# Substitutions in a minibinder against a DUF3558 protein

The target is a DUF3558 domain-containing protein from Actinomycetes. The site spans several β-strands and their adjoining loops, with a mixture of aliphatic, polar and charged side chains.

Target sequence: MNRKRIAIAGLALFASACSSSATGGAAKPVTTAETTTSTTSSSASGVDLASLKPCELVTGTEASGLGFSSPAPRRAAGADTCEWDSSDGGLTVALNAKISAESLDFGSYTKTPAEFGKYSGFTARPKQDNGACQVVISVSDSSSVQVVANADVANRNSAKACELAEKSADFVAAKLP

Starting binder, 72 residues: MSKEKNERIRLRRSIRAAFAEMALLGGEKADAYYSALSFLEELLARGASEEEIRGAIESFRAMGIDVEEYLP

Folding the sequences together gives this model.
Amino acid sequence: MNRKRIAIAGLALFASACSSSATGGAAKPVTTAETTTSTTSSSASGVDLASLKPCELVTGTEASGLGFSSPAPRRAAGADTCEWDSSDGGLTVALNAKISAESLDFGSYTKTPAEFGKYSGFTARPKQDNGACQVVISVSDSSSVQVVANADVANRNSAKACELAEKSADFVAAKLP
Amino acid sequence: MSKEKNERIRLRRSIRAAFAEMALLGGEKADAYYSALSFLEELLARGASEEEIRGAIESFRAMGIDVEEYLP
């Protein structure tokens, strides 16, 4: 018989529609918002990840410099991917033509914002070392690229996996349109 | 060289591919599959027999974790 309802109210809904409310400090704005119009993501209509080949986004020289070889194209998780092997783990590049970075679920990871080439993204590092780490590159509002590195269980090292994923993501981003 | 050695190499690579796919999918399903895949990799690293590995796969399937769906 103890029904206590916690009502949390109190929220001024109205945000700023055009900031005219800020007359006193005409500061600024510029609006950032209008500039964002030009930031319609880079040619949202021009980027087509479906036409790219993921194994070409990391060259053989780039991959070998990170210890990876034997690129193999594969479809996984609904995406076109390329997978490389090393002596103690693997690298995967996945092209999500219809999955935004925001829609991916990283609840058990720590996300650290970063930029890769001209693209925004983040590194998702597991909160408990499971040997994996990945970078997500936001290519448009509806598309993304994931770069996953993993170490075999005998050599779990998510910190190293993060380093490899971030370096690989720089190579990948440089080749995105 | 031997068939058995080649099959173990392929299985290790398949487990890596399944790990990567779980990382791409994310979410709670991926967490459960990570544990199962880690167990299989440990069995393989310890030299477990094909029967032991298959038995583990069947035990996971009985618990609702079908790792073979993700092994290429």

All structures and binding outcomes described here are computed by a model, not measured. Each design is compared with the template, the best binder up to that point, and every substitution is in the binder.

## Design 1: p.Arg12Ile and p.Arg16Leu

In helix 1, Arg12 grazes target Asp152, while Arg16 forms salt bridges with target Asp85 and Asp152 and hydrogen-bonds to the backbone of Ser86 and Gly89. Replacing both is predicted to diminish binding greatly. No reliable pose emerges, plausibly because aliphatic side chains cannot complement this acidic patch.

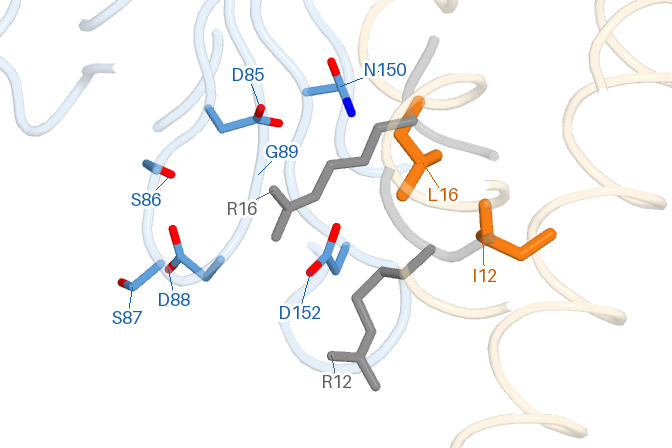
Substitutions p.Arg12Ile and p.Arg16Leu overlaid on the template pose, with old side chains gray, new ones orange and target residues, including Asp85, Gly89 and Asp152, blue. Here and below, any dashes link polar atoms that lie close in one sampled model; some don't hold up in repeat predictions, and the text doesn't count them.

## Design 2: p.Leu24Ala and p.Glu41Ile

Leu24, in helix 1, rests against target Ala77, Ala94, Gln146 and Val148; Glu41, in helix 2, meets target Asp152 and Val153. The predicted effect is strongly negative. The model cannot place the binder confidently. Lost leucine packing is a likely cause, though position 41 may contribute.

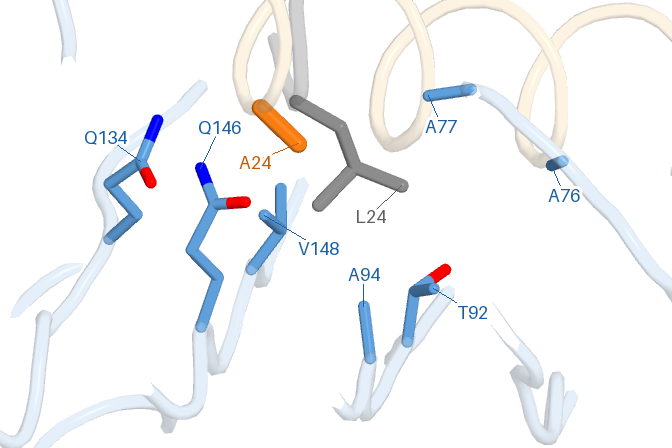
Substitution p.Leu24Ala overlaid on the template pose, near target Ala77, Ala94 and Val148.

## Design 3: p.Glu21Val and p.Ser38Tyr

Glu21, in helix 1, pairs with target Arg74 and hydrogen-bonds to the Ala77 backbone; Ser38, in helix 2, skims target Val153 and Arg156. This design is far less likely to bind, by the model. Its placement is uncertain. Valine cannot make glutamate's polar contacts, and tyrosine may be too bulky.

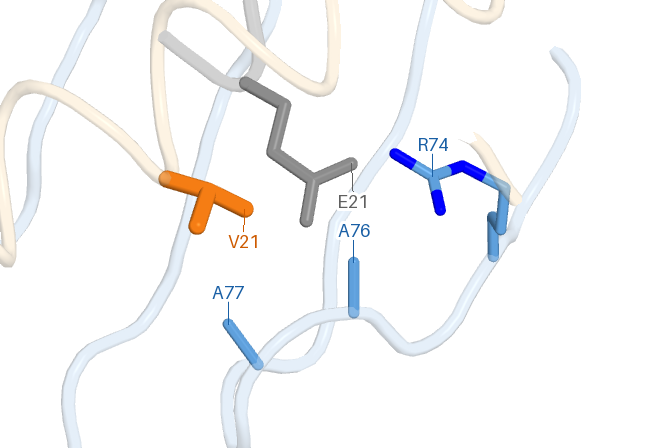
Substitution p.Glu21Val with target Arg74, Ala76 and Ala77.

## Design 4: p.Leu24Gly and p.Gly27Ser

Leu24 covers the patch around target Ala94, and Gly27, in the loop after helix 1, lightly contacts target Asp105. The pair is predicted to diminish binding sharply. There is no dependable pose to inspect, but glycine removes the nonpolar side chain and may also destabilize the helix.

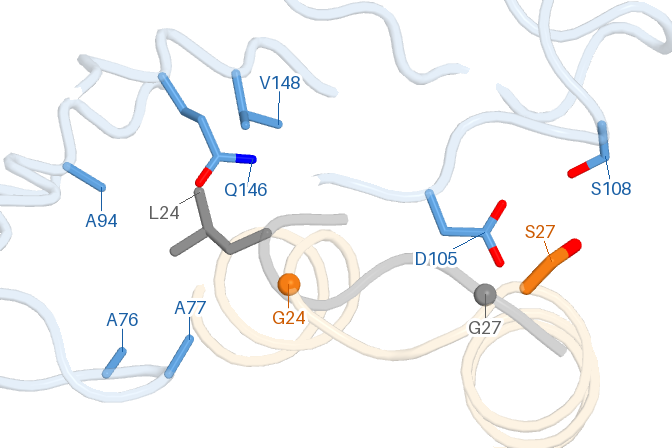
Substitutions p.Leu24Gly and p.Gly27Ser overlaid on the template pose, near target Ala94, Asp105 and Val148.

## Design 5: p.Ala23Met and p.Glu41Gln

Ala23, in helix 1, touches target Val148, and its backbone hydrogen-bonds to target Gln134. Glu41 lies near the like-charged target Asp152. The predicted effect is positive, and this design becomes the template.

Met23 keeps alanine's contacts and extends across target Tyr109, Ala132 and Cys133, while Gln41 stays against target Val153. Elsewhere, binder Pro72 reaches target Arg74. Fuller packing and relief of charge repulsion are both plausible reasons, and their contributions cannot be separated.

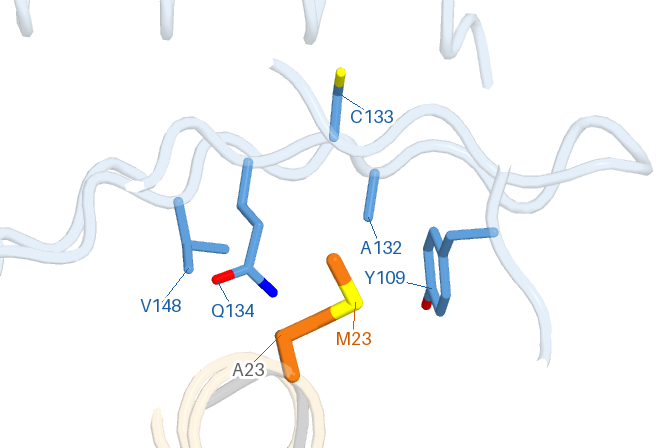
Substitution p.Ala23Met with target Tyr109, Ala132, Cys133, Gln134 and Val148.

## Design 6: p.Arg13Lys and p.Tyr34Trp

Arg13, in helix 1, forms a salt bridge with target Asp85; Tyr34, in helix 2, only brushes target Asn130. Together the substitutions are predicted to boost binding, and both are carried forward.

Trp34 lies against target Asn130 and Ala132, and Lys13 touches target Asp85 without the salt bridge. The added ring packing may explain the gain, although neither substitution is tested alone.

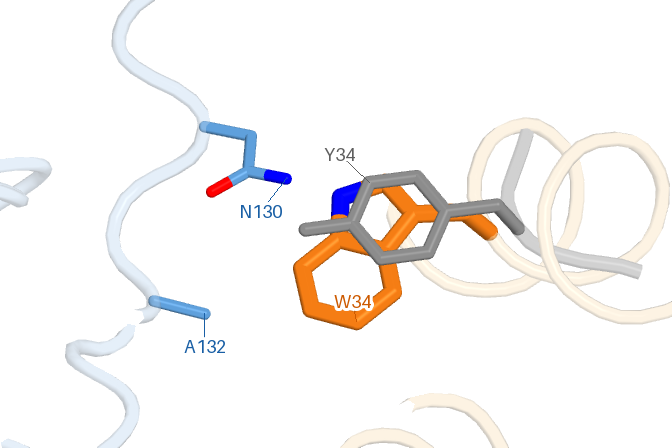
Substitution p.Tyr34Trp with target Asn130 and Ala132.

## Design 7: p.Glu7Arg and p.Asp31Glu

Glu7, in helix 1, has no persistent target contact, and Asp31, in helix 2, just reaches target Ser108. The predicted effect is neutral, so the template stands. Arg7 also finds no partner. Glu31 hydrogen-bonds to target Ser108, perhaps merely replacing bonds to water.

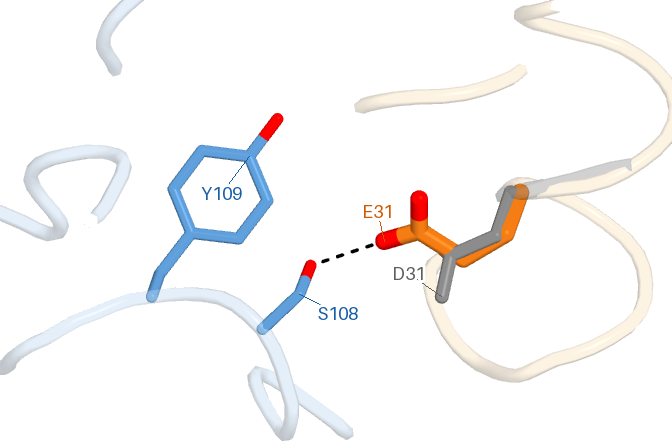
Substitution p.Asp31Glu with target Ser108 and Tyr109.

## Design 8: p.Arg16Met and p.Phe19Tyr

Arg16 bridges target Asp85 and Asp152, while Phe19, a helical turn away, grazes target Asn150. By the model, the resulting design is much less likely to bind.

The pose shifts, and Met16 lies against target Gly89, Asn150, Ala151 and Asp152; Tyr19 makes only marginal contacts. New salt bridges from binder Arg12 and Glu42 apparently cannot replace those of Arg16.

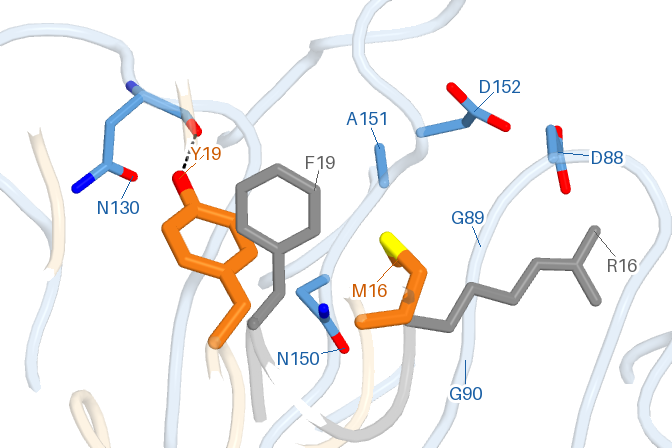
Substitutions p.Arg16Met and p.Phe19Tyr with target Gly89, Asn130, Asn150 and Asp152.

## Design 9: p.Glu21Ile and p.Met23Gln

Glu21 pairs with target Arg74, and Met23 spans the surface between target Tyr109 and Val148. These substitutions are predicted to diminish binding.

Ile21 retains only the packing against target Ala76. Gln23 gains hydrogen bonds to the backbone of target Cys133 and Ala149 but no longer reaches Tyr109. The lost salt bridge, the reduced nonpolar packing or both probably outweigh the new bonds.

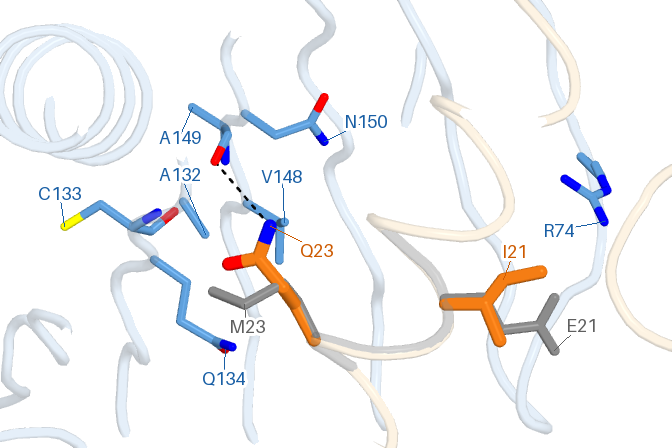
Substitutions p.Glu21Ile and p.Met23Gln with target Arg74, Cys133, Val148 and Ala149.

## Design 10: p.Phe19Ser and p.Asp31His

Phe19 and Asp31 lightly contact target Asn150 and Ser108, respectively. Predicted binding is essentially unchanged, and neither substitution is kept. Ser19 and His31 remain equally peripheral, while contacts elsewhere are both gained and lost. The aromatic ring at position 19 appears dispensable.

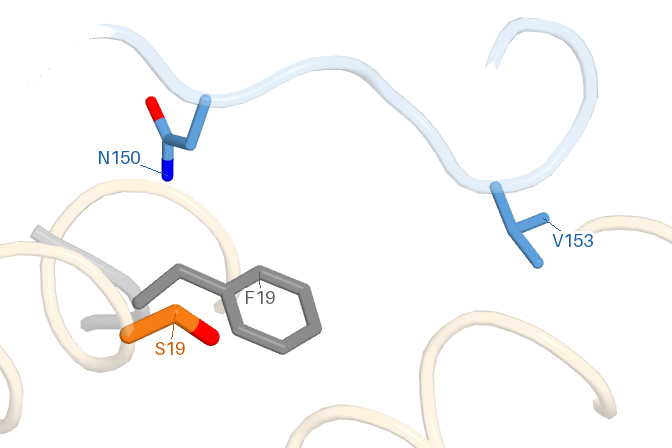
Substitution p.Phe19Ser with target Asn150 and Val153.

## Design 11: p.Leu24Ala and p.Pro72Ile

Leu24 sits on target Ala77, Ala94 and Gln146, and the binder's C-terminal Pro72 leans on target Arg74. The design is far less likely to bind, by the model. It adopts no well-defined pose; the parallel with design 2 points toward the shortened side chain at position 24.

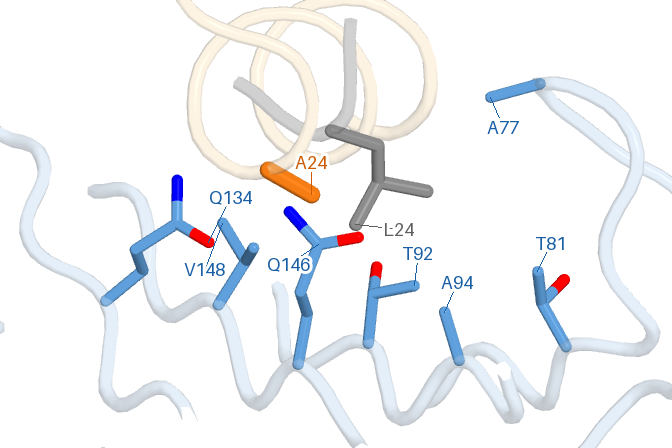
Substitution p.Leu24Ala overlaid on the template pose, near target Ala77, Ala94 and Gln146.

## Design 12: p.Arg16His and p.Gly27His

Arg16 engages target Asp85 and Asp152, whereas Gly27 skims target Asp105. A large negative effect is predicted.

In a shifted pose, His16 keeps only the packing against target Gly89, His27 stays marginal, and binder Trp34 and Gln41 lose contacts. Histidine, shorter than arginine and mostly uncharged, probably cannot link the two aspartates.

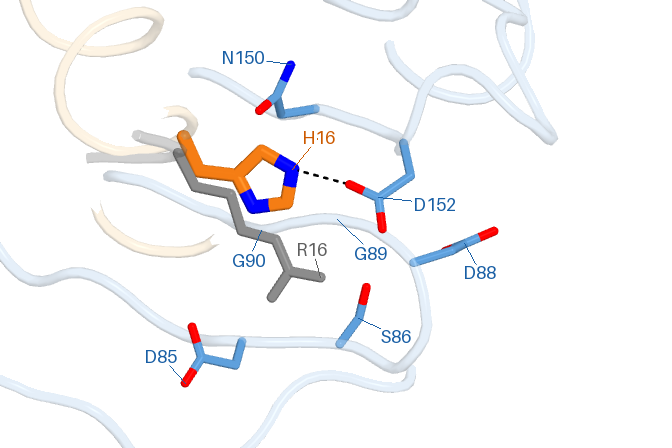
Substitution p.Arg16His with target Asp85, Gly89 and Asp152.

## Design 13: p.Leu24Ala and p.Glu42Asp

Leu24 contacts target Ala77, Ala94 and Gln146; Glu42, in helix 2, touches target Val153. Shortening both is predicted to diminish binding severely. The model again finds no convincing placement. Because the accompanying change is conservative, loss of the leucine is the likelier cause.

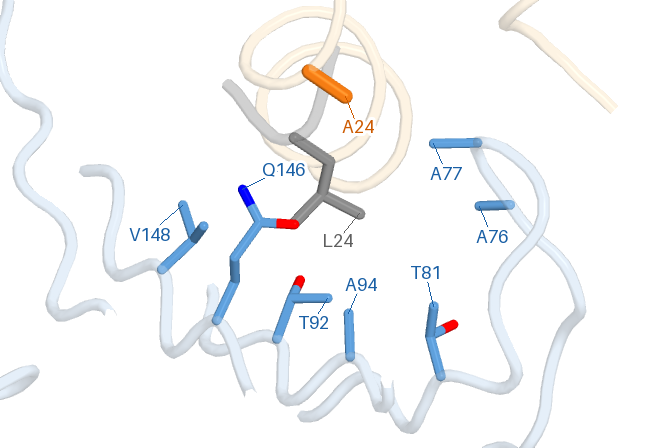
Substitution p.Leu24Ala overlaid on the template pose, near target Ala77, Ala94 and Val148.

## Design 14: p.Phe19Lys and p.Trp34Tyr

Phe19 brushes target Asn150, and Trp34 rests on target Asn130 and Ala132. This design is more likely to bind, by the model, and becomes the template.

The restored Tyr34 keeps that packing and adds a hydrogen bond to the backbone of target Asn130. Lys19 loosely approaches target Asp152, where its charge may help without a salt bridge. Since the reverse exchange at position 34 also accompanies a gain in design 6, neither ring is clearly preferable.

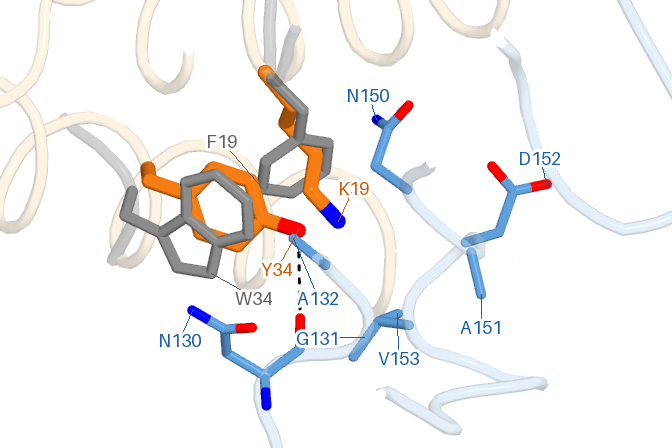
Substitutions p.Phe19Lys and p.Trp34Tyr with target Asn130, Ala132, Asn150 and Asp152.

## Design 15: p.Ala17Ser and p.Ser38Asp

Ala17, in helix 1, grazes target Arg74 and Glu83, and Ser38 just reaches target Val153. The predicted effect is negligible, leaving the template in place. Ser17 hydrogen-bonds to target Glu83, and Asp38 forms a salt bridge with target Arg156. The cost of shedding water may offset both.

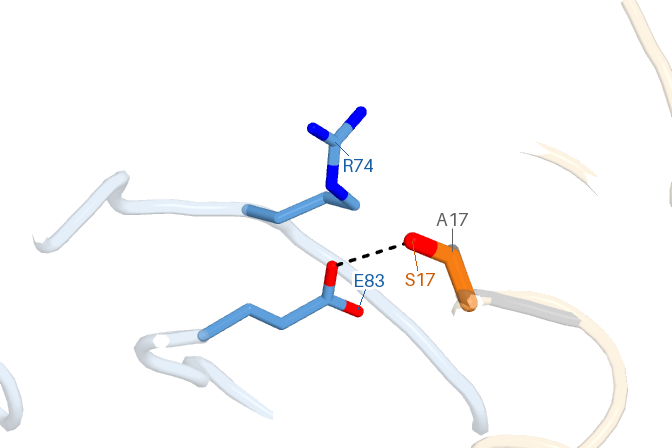
Substitution p.Ala17Ser with target Arg74 and Glu83.

## Design 16: p.Glu7Arg and p.Ala17Ser

Glu7 lacks a stable target partner, and Ala17 borders target Arg74 and Glu83. By the model, this design is about as likely to bind as the template, which is retained. Ser17 again bonds to target Glu83, while Arg7 seems too remote to matter.

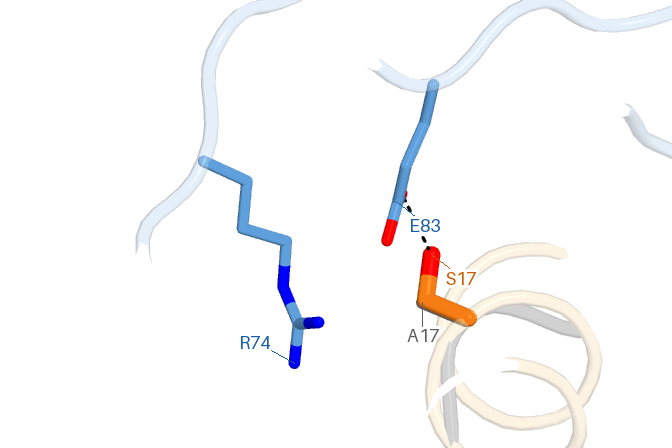
Substitution p.Ala17Ser beside target Arg74 and Glu83.

## Design 17: p.Asp31Glu and p.Ser38Asp

In the current template, Asp31 hydrogen-bonds to target Ser108, and Ser38 skims target Val153. The pair is predicted neither to boost nor to diminish binding and is not kept. Glu31 adds contacts with target Tyr109 and the Ser108 backbone, and Asp38 pairs with target Arg156. These extra contacts leave the neutral result unexplained.

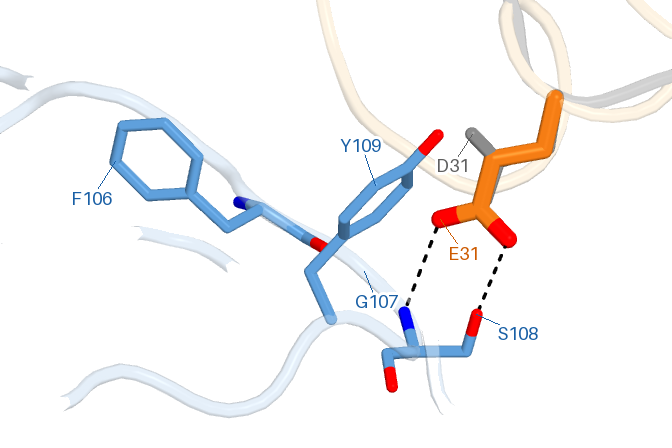
Substitution p.Asp31Glu with target Phe106, Gly107, Ser108 and Tyr109.

## Design 18: p.Ala17Ser and p.Asp31Glu

Ala17 lightly touches target Arg74 and Glu83, and Asp31 bonds to target Ser108. Once more the predicted effect is neutral, and the template stands. Ser17 and Glu31 reproduce their hydrogen bonds to target Glu83 and Ser108, which suggests that these bonds are tolerated but add little.

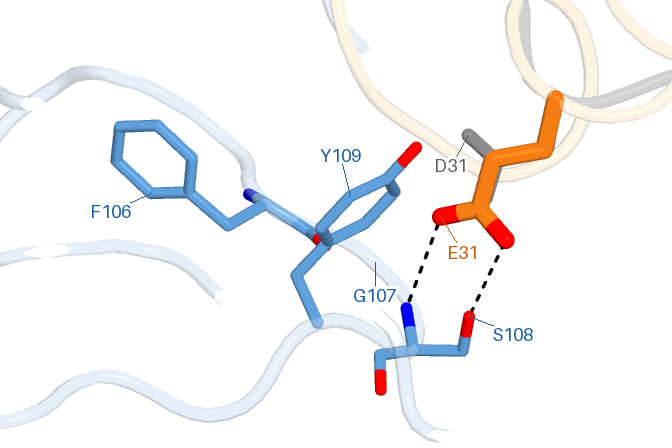
Substitution p.Asp31Glu beside target Ser108 and Tyr109.

## The resulting binder

Design 14 is the best overall and, by the model, is far more likely to bind than the starting binder. It carries p.Arg13Lys, p.Phe19Lys, p.Ala23Met and p.Glu41Gln, and its interface is predicted with confidence.

Final sequence: MSKEKNERIRLRKSIRAAKAEMMLLGGEKADAYYSALSFLQELLARGASEEEIRGAIESFRAMGIDVEEYLP

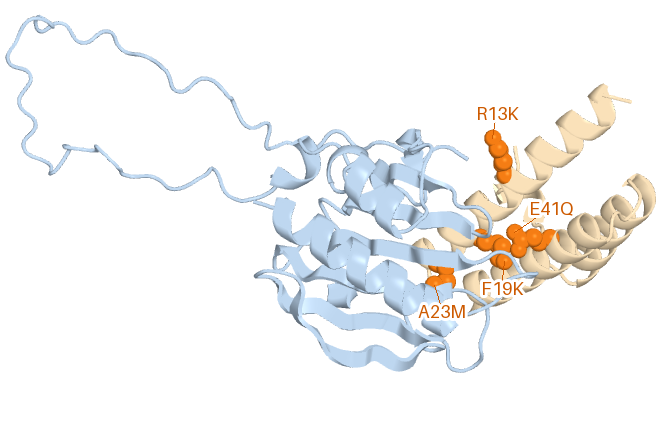
The whole final complex, with the target pale blue, the binder pale orange and side chains that differ from the start as orange spheres.

## What the predictions favor

The predictions favor an interface carried by binder helix 1, although paired substitutions make each residue's role an inference. Arg16 supplies a long, positively charged side chain between target Asp85 and Asp152, and Glu21 offers a carboxylate to target Arg74. Met23 and Leu24 provide sizeable nonpolar side chains for the surfaces around target Val148 and Ala94.

In supporting positions, the favored binders have an aromatic residue at 34 and neutral glutamine at 41, near target Asp152; lysines at binder positions 13 and 19 also accompany predicted gains. Extra polar contacts from positions 17, 31 and 38 bring no evident benefit. The changes to avoid are those that shrink Leu24 or remove the charge of Arg16 or Glu21, and possibly those that make position 23 polar.